The site poses a mixed chemical problem: exposed nonpolar groups (Pro9, Trp145, Leu154, Leu155) lie among acidic side chains, amides and loop backbone, so a binder has to cover greasy patches without stranding the polar groups beside them. The target is a bacterial methylated-DNA--protein-cysteine methyltransferase, a DNA repair enzyme. Nothing here is measured in the lab; structures and binding effects are all computational predictions.

Target sequence: MDKYFLDTPIGYLHLIATEDALVELSYVKHKTRQHPAKPSSGIIDKTVQQLSEYFNGERKEFSLPLAPEGTDFQMEVWKQLQEIPYGSTTTYSKLSQKMENPKAIRAIGRANGQNPIPIIIPCHRVIGANDKLVGYAGGIETKRWLLQHEGALLL

Starting binder: DDEELIKLFGSLSEEIQIAVARMILIIYKHNLKDKDDPEKLKRYAWHIVRNAKKLQEREKAKQ

Structure prediction before any mutation:
Amino acid sequence: MDKYFLDTPIGYLHLIATEDALVELSYVKHKTRQHPAKPSSGIIDKTVQQLSEYFNGERKEFSLPLAPEGTDFQMEVWKQLQEIPYGSTTTYSKLSQKMENPKAIRAIGRANGQNPIPIIIPCHRVIGANDKLVGYAGGIETKRWLLQHEGALLL
Amino acid sequence: DDEELIKLFGSLSEEIQIAVARMILIIYKHNLKDKDDPEKLKRYAWHIVRNAKKLQEREKAKQ
């Protein structure tokens, strides 16, 4: 697997990819390596380019092969997240209804928080009742920042 | 030009200025240690301020 640390306006991201797909994107406190000693994979290069464009305000959709690992339920939740447009939000309640599983709001929220590829799989675009920002792997301020960056949240 | 950025920022409502400032401070916090590209911070600030202005104008048009 190829690994890469990326500087972004919201901190350091750690990327893990195979030759064929991006597997993980995580928020890290400190970078431990700047760059691999070899040429990075084509997937890492594409991911870095697309994330750079996203943070510059030039990209609204990602076009990358993704291979997140999880249960069938988790993967269905993450698939549904990818349908939430840039600059838009939905609620956990609306998402549960769209998945025809309205009693599973807690499980959907847990799966949303366990998203192995945040930003690209847009778990930040799911908000709580009354537009409350609840739970996010990178923290609530990161979630707010991403939504404001996308124009989905003014304040 | 910094003067243009400051003028555009000043055209935002006080509530939006505070939100924009918070976003910029988050970027500054994460980039302070490196000090290796102050123009990068300025590019992000321009994006944030321009986006906030666009959203402010969109909200005014709804009223």

This 63-residue minibinder meets the target with helices 2 and 3. Each step makes replacements in the best design so far, which stays in place unless the variant beats it.

Step 1 is M23F+H47R, and this form is predicted to perform worse than the start. In helix 2, Met23 lies against the target's Trp145, Gln148 and His149; in helix 3, His47 touches Gly57 and hydrogen-bonds to His149. The variant cannot be placed reliably. Bulkier side chains may crowd this area, but neither can be blamed alone.

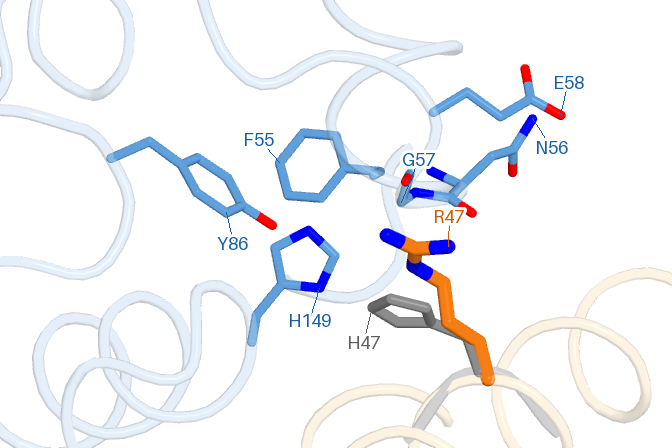
H47R overlaid on the earlier pose near Gly57 and His149, with the old side chain gray, the new one orange and target residues blue. The close-ups each come from a single predicted structure, whose polar contacts are dashed; a bond that most other predictions lack is treated as absent in the text.

Step 2, K54R, leaves predicted binding tentatively unchanged. Neither lysine nor arginine keeps a steady hold on the target from this helix 3 position, and the charge is the same.

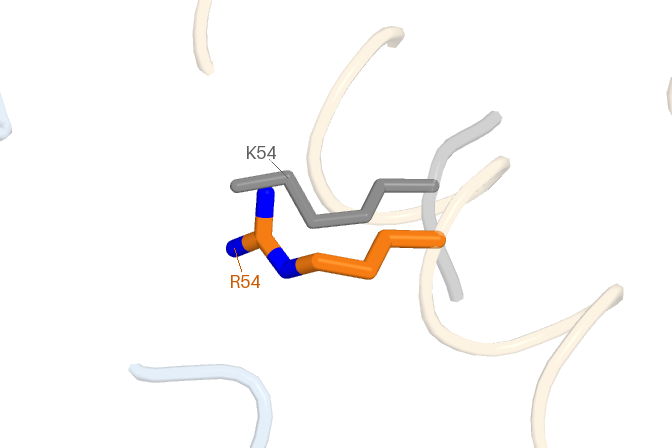
K54R, with no target residue near enough to draw.

With I26L in step 3, the binder is expected to bind more loosely. Ile26 in helix 2 rests on the target's Trp145, while the leucine version yields no trustworthy complex. The two are isomers, so shape probably matters more here than greasiness.

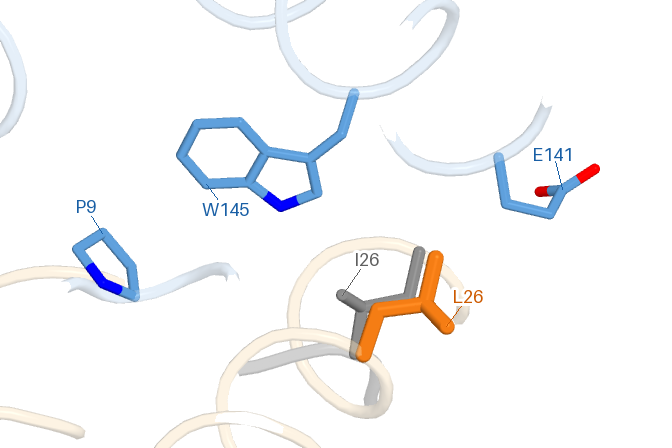
I26L overlaid on the earlier pose beside Pro9, Glu141 and Trp145.

In step 4, the I27L+D34N form is predicted to perform on a par with the start. Leu27 keeps the target's Pro9 but gives up Trp145. Asn34 removes a negative charge near the target's Asp7, along with a hydrogen bond to Tyr12. Helix 2 trades contacts with Trp145 for ones with Pro9, and the gains and losses plausibly cancel.

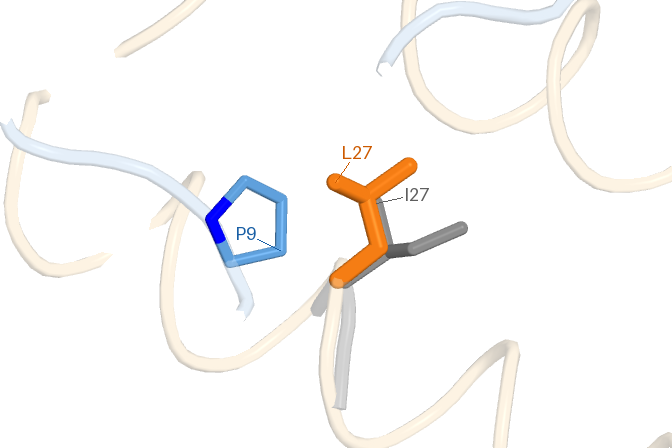
I27L beside Pro9, with the old binder overlaid on the new pose.

Step 5, L55M, tentatively improves predicted binding and is carried forward. Leu55 in helix 3 touches the target's Gly151 and Leu154; methionine keeps both and adds Leu153. Its longer, flexible chain seems to follow the target's nonpolar tail better.

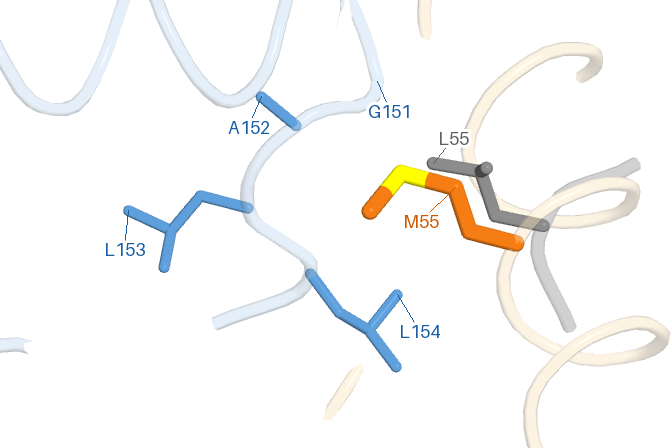
L55M with Gly151, Ala152, Leu153 and Leu154.

After R58G in step 6, the binder is expected to bind just like the best design so far. Arg58, late in helix 3, only grazes the target's Gly151, so glycine apparently has little to lose.

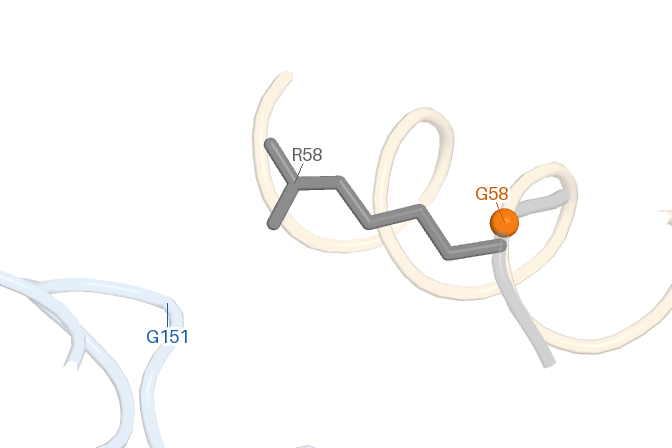
R58G near Gly151.

Step 7 brings I27Q+H30Y+K33R, all in helix 2. This form is predicted to perform better, and all three are kept. Gln27 exchanges nonpolar contact with the target's Pro9 and Trp145 for a hydrogen bond to Asn56. Position 30 moves from Ile10 and Gly11 to Thr8 and Pro9, and Arg33 makes a salt bridge with Asp7 where lysine had no steady partner. The binder's Arg43 also pairs with the target's Glu58. A ring against proline and a cation against aspartate both make sense, though the credit belongs to the set.

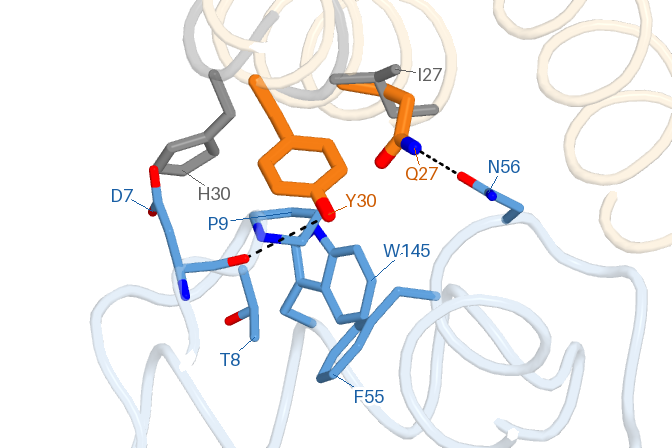
H30Y and I27Q near Asp7, Pro9 and Asn56, with the old binder overlaid on the new pose.

Step 8, Y30R, tentatively reduces predicted binding. Arg30 still touches the target's Pro9, and it adds a salt bridge to Asp7 and a hydrogen bond to the Thr8 backbone, while the binder's Arg33 loses some contact with Asp7. The arginines may compete, or the flat ring may simply cover this loop better.

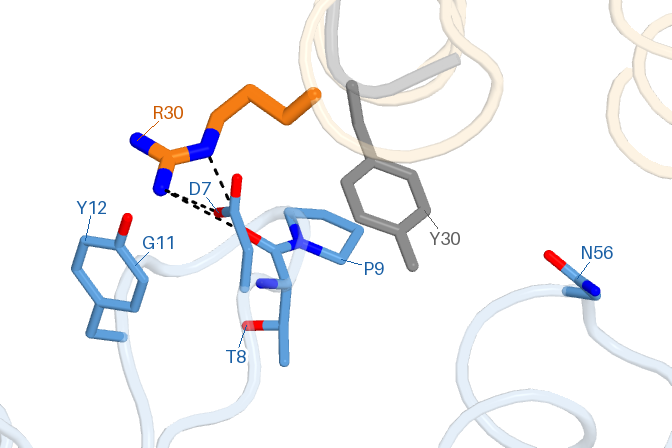
Y30R with Asp7, Thr8 and Pro9.

With E15L+Q27L+R43L in step 9, the binder is expected to bind far more loosely. The original side chains touch the target's Leu155, hydrogen-bond to Asn56 and pair with Glu58, respectively. Leucine cannot supply those polar interactions, and no dependable complex emerges. Leu27 was tolerated earlier, so it need not be the culprit.

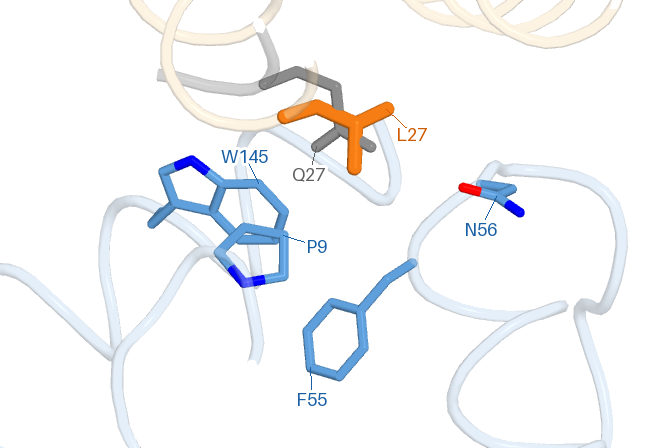
Q27L near Pro9, Phe55, Asn56 and Trp145.

In step 10, the Q27M form is predicted to match the best design so far. Methionine trades the hydrogen bond to the target's Asn56 for contact with Pro9, which suggests that this bond is dispensable.

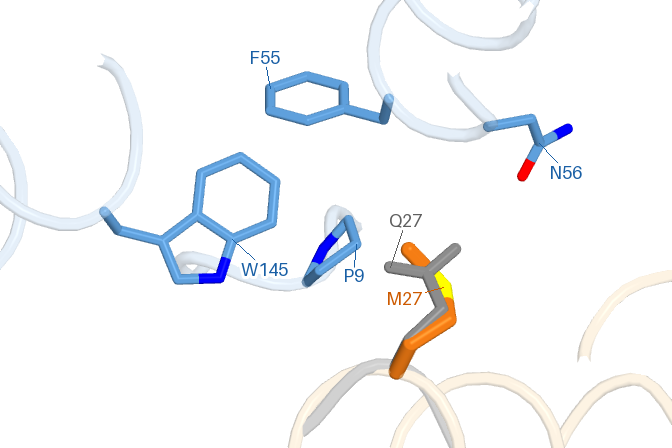
Q27M amid Pro9, Phe55, Asn56 and Trp145.

Step 11, K40A, tentatively improves predicted binding and is retained. Lys40 in helix 3 leans on the target's Asn56, whereas alanine makes no lasting contact. The contacts don't explain the gain, though alanine does favor helices.

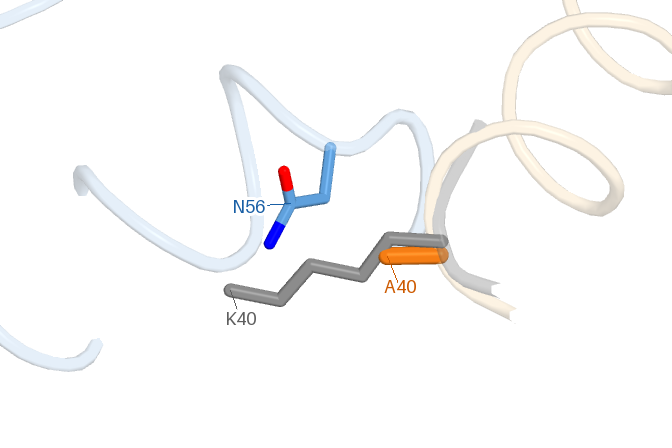
K40A near Asn56.

After A19Q+D34Q in step 12, the binder is expected to bind more tightly, and both stay. In helix 2, Ala19 only skims the target's Gln148, Leu154 and Leu155, while glutamine reaches Leu155 properly. Gln34 hydrogen-bonds to the target's Asp7, which Asp34 did not engage and would tend to repel. The binder's Tyr30 and Arg33 also gain contacts with Asp7 and Thr8. Either replacement could be responsible.

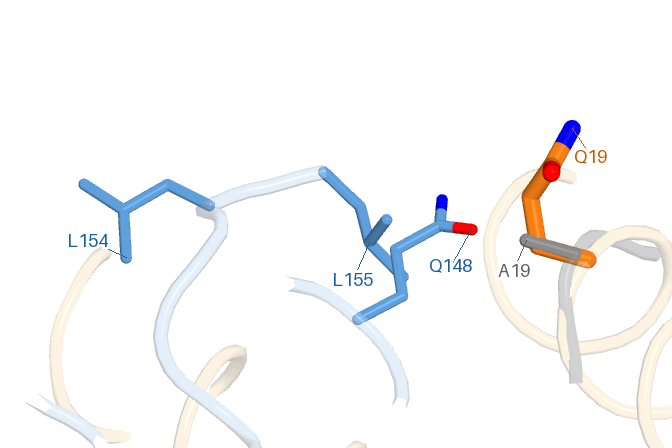
A19Q with Gln148, Leu154 and Leu155.

In step 13, the M23L+R33K+H47R form is predicted to perform worse than the best design so far. Leu23 holds the target's Gln148 but not Trp145 or His149. Lys33 keeps the Asp7 salt bridge and loses the bond to the Thr8 backbone. Arg47 bonds to the backbone of Asn56 and Gly57 in place of His149. The binder's Tyr30, Gln34 and Asn51 also lose contacts, so the cost looks widely spread.

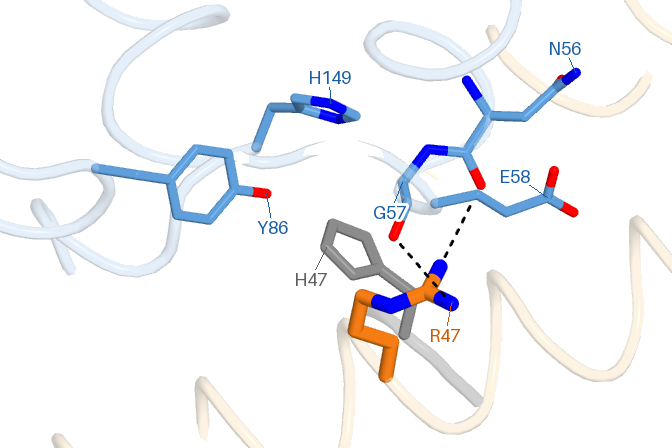
H47R near Asn56, Gly57 and His149.

Step 14, R22H+M23Q, leaves predicted binding tentatively unchanged. Arg22 merely brushes the target's Glu141, and histidine has no steady partner. Gln23 still lies against Trp145 and Gln148 and hydrogen-bonds to both, perhaps offsetting its lost contact with His149.

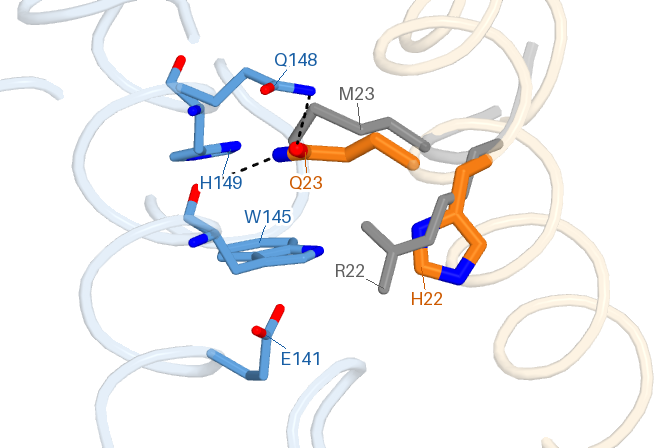
M23Q and R22H with Glu141, Trp145, Gln148 and His149.

With M23L+H47N in step 15, the binder is expected to bind more tightly, and the pair is carried forward. This time Leu23 keeps all of methionine's partners on the target: Trp145, Gln148 and His149. Asn47 bonds to the backbone of Asn56 and Gly57, and the binder's Gln19 engages Gln148. Arg47 made the same backbone bonds, so asparagine's advantage may be making them compactly, without disturbing its neighbors. The comparison is imperfect, since step 13 also changed position 33.

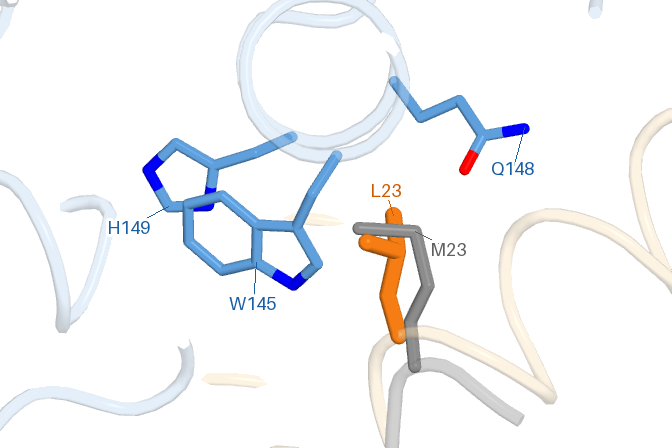
M23L against Trp145, Gln148 and His149.

In step 16, the Q27V+R58Y form is predicted to perform far worse. By now Gln27 only skirts the target's Pro9, Phe55 and Asn56, while Arg58 bonds to the Gly151 backbone. The variant has no reliable placement. Both positions have tolerated other changes, so valine's poor fit in helices or tyrosine's bulk may matter more than lost contacts.

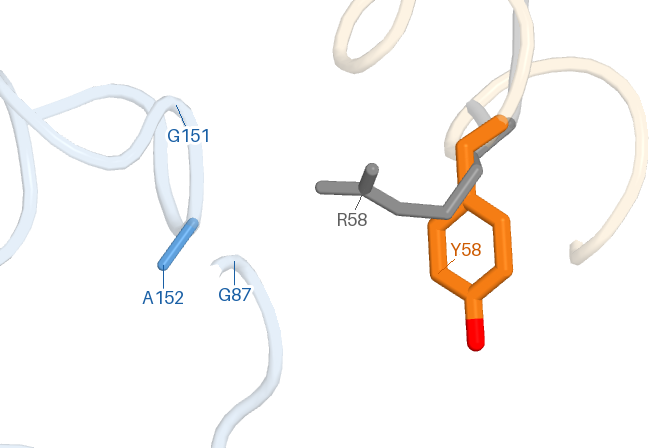
R58Y overlaid on the earlier pose near Gly87, Gly151 and Ala152.

Step 17, E15Y+Q34R, sharply reduces predicted binding. Glu15 had touched the target's Leu154 and Gln34 had bonded to Asp7; neither successor finds a steady partner, even though arginine could in principle pair with aspartate. The binder's Gln19, Leu23 and Asn51 lose contacts too, suggesting a broader change in seating.

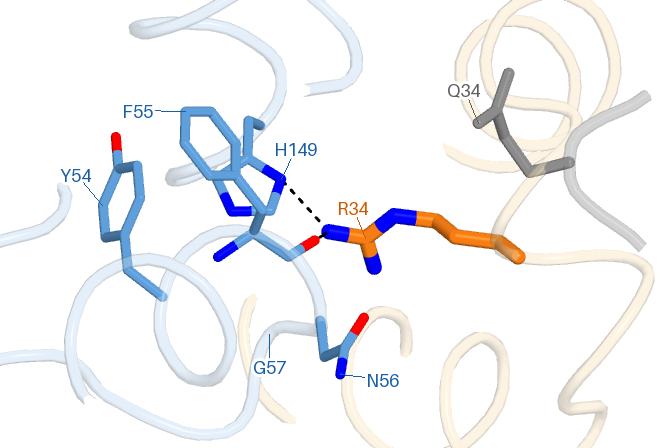
Q34R near Phe55, Asn56 and Gly57, with the old binder overlaid on the new pose.

After Y30F+M55E in step 18, the binder is expected to bind far more loosely. Phe30 still covers the target's Asp7, Thr8 and Pro9 but lacks the hydroxyl for bonding to the Asp7 backbone. Glu55 retains only Leu154, and the binder's Glu15 and Gln19 lose contacts nearby. A charge against the nonpolar tail is a plausible cause, though the missing hydroxyl may contribute.

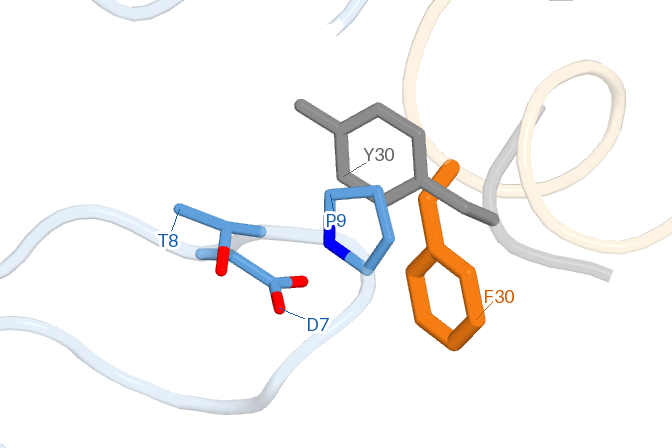
Y30F with Asp7, Thr8 and Pro9.

The overall best is the design from step 15, carrying A19Q+M23L+I27Q+H30Y+K33R+D34Q+K40A+H47N+L55M. It is predicted to bind far better than the start, with a confidently modelled interface.

Final binder: DDEELIKLFGSLSEEIQIQVARLILIQYKYNLRQKDDPEALKRYAWNIVRNAKKMQEREKAKQ

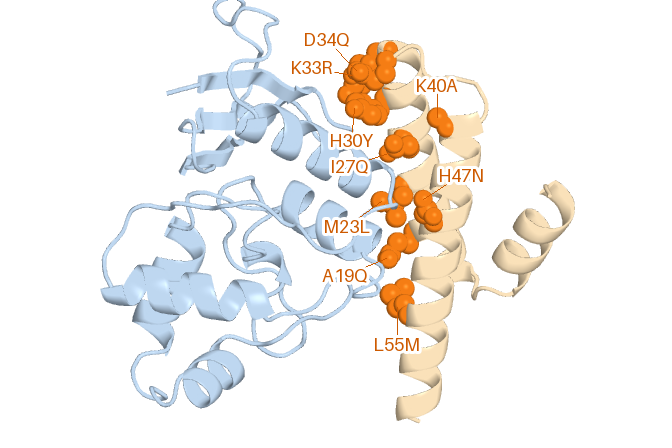
The final complex, with the target pale blue, the binder pale orange and side chains that differ from the start as orange spheres.

For this target, the predictions favor a nonpolar center on helix 2: Leu23 against the target's Trp145, Gln148 and His149, and Ile26 against Pro9 and Trp145. At the target's Asp7 to Pro9 stretch, they favor a ring at binder position 30, a cation at 33 and a neutral amide at 34 (Tyr, Arg and Gln). The target's tail suits flexible, nonpolar Met55, with the binder's Gln19 bonding to its backbone. Compact amides at binder positions 47 and 51 serve the backbone around the target's Gly57 and His149, and alanine is preferred to lysine at 40. Several of these were only tested in combination, and positions 27 and 54 allow some latitude.

The clearest things to avoid are leucine at 26 and arginine at 30, each unfavorable on its own. The predictions also argue, from combined replacements only, against arginine at 34 or 47, glutamate at 55, aromatic bulk at 15, 23 or 58, and turning several polar contacts into leucines at once.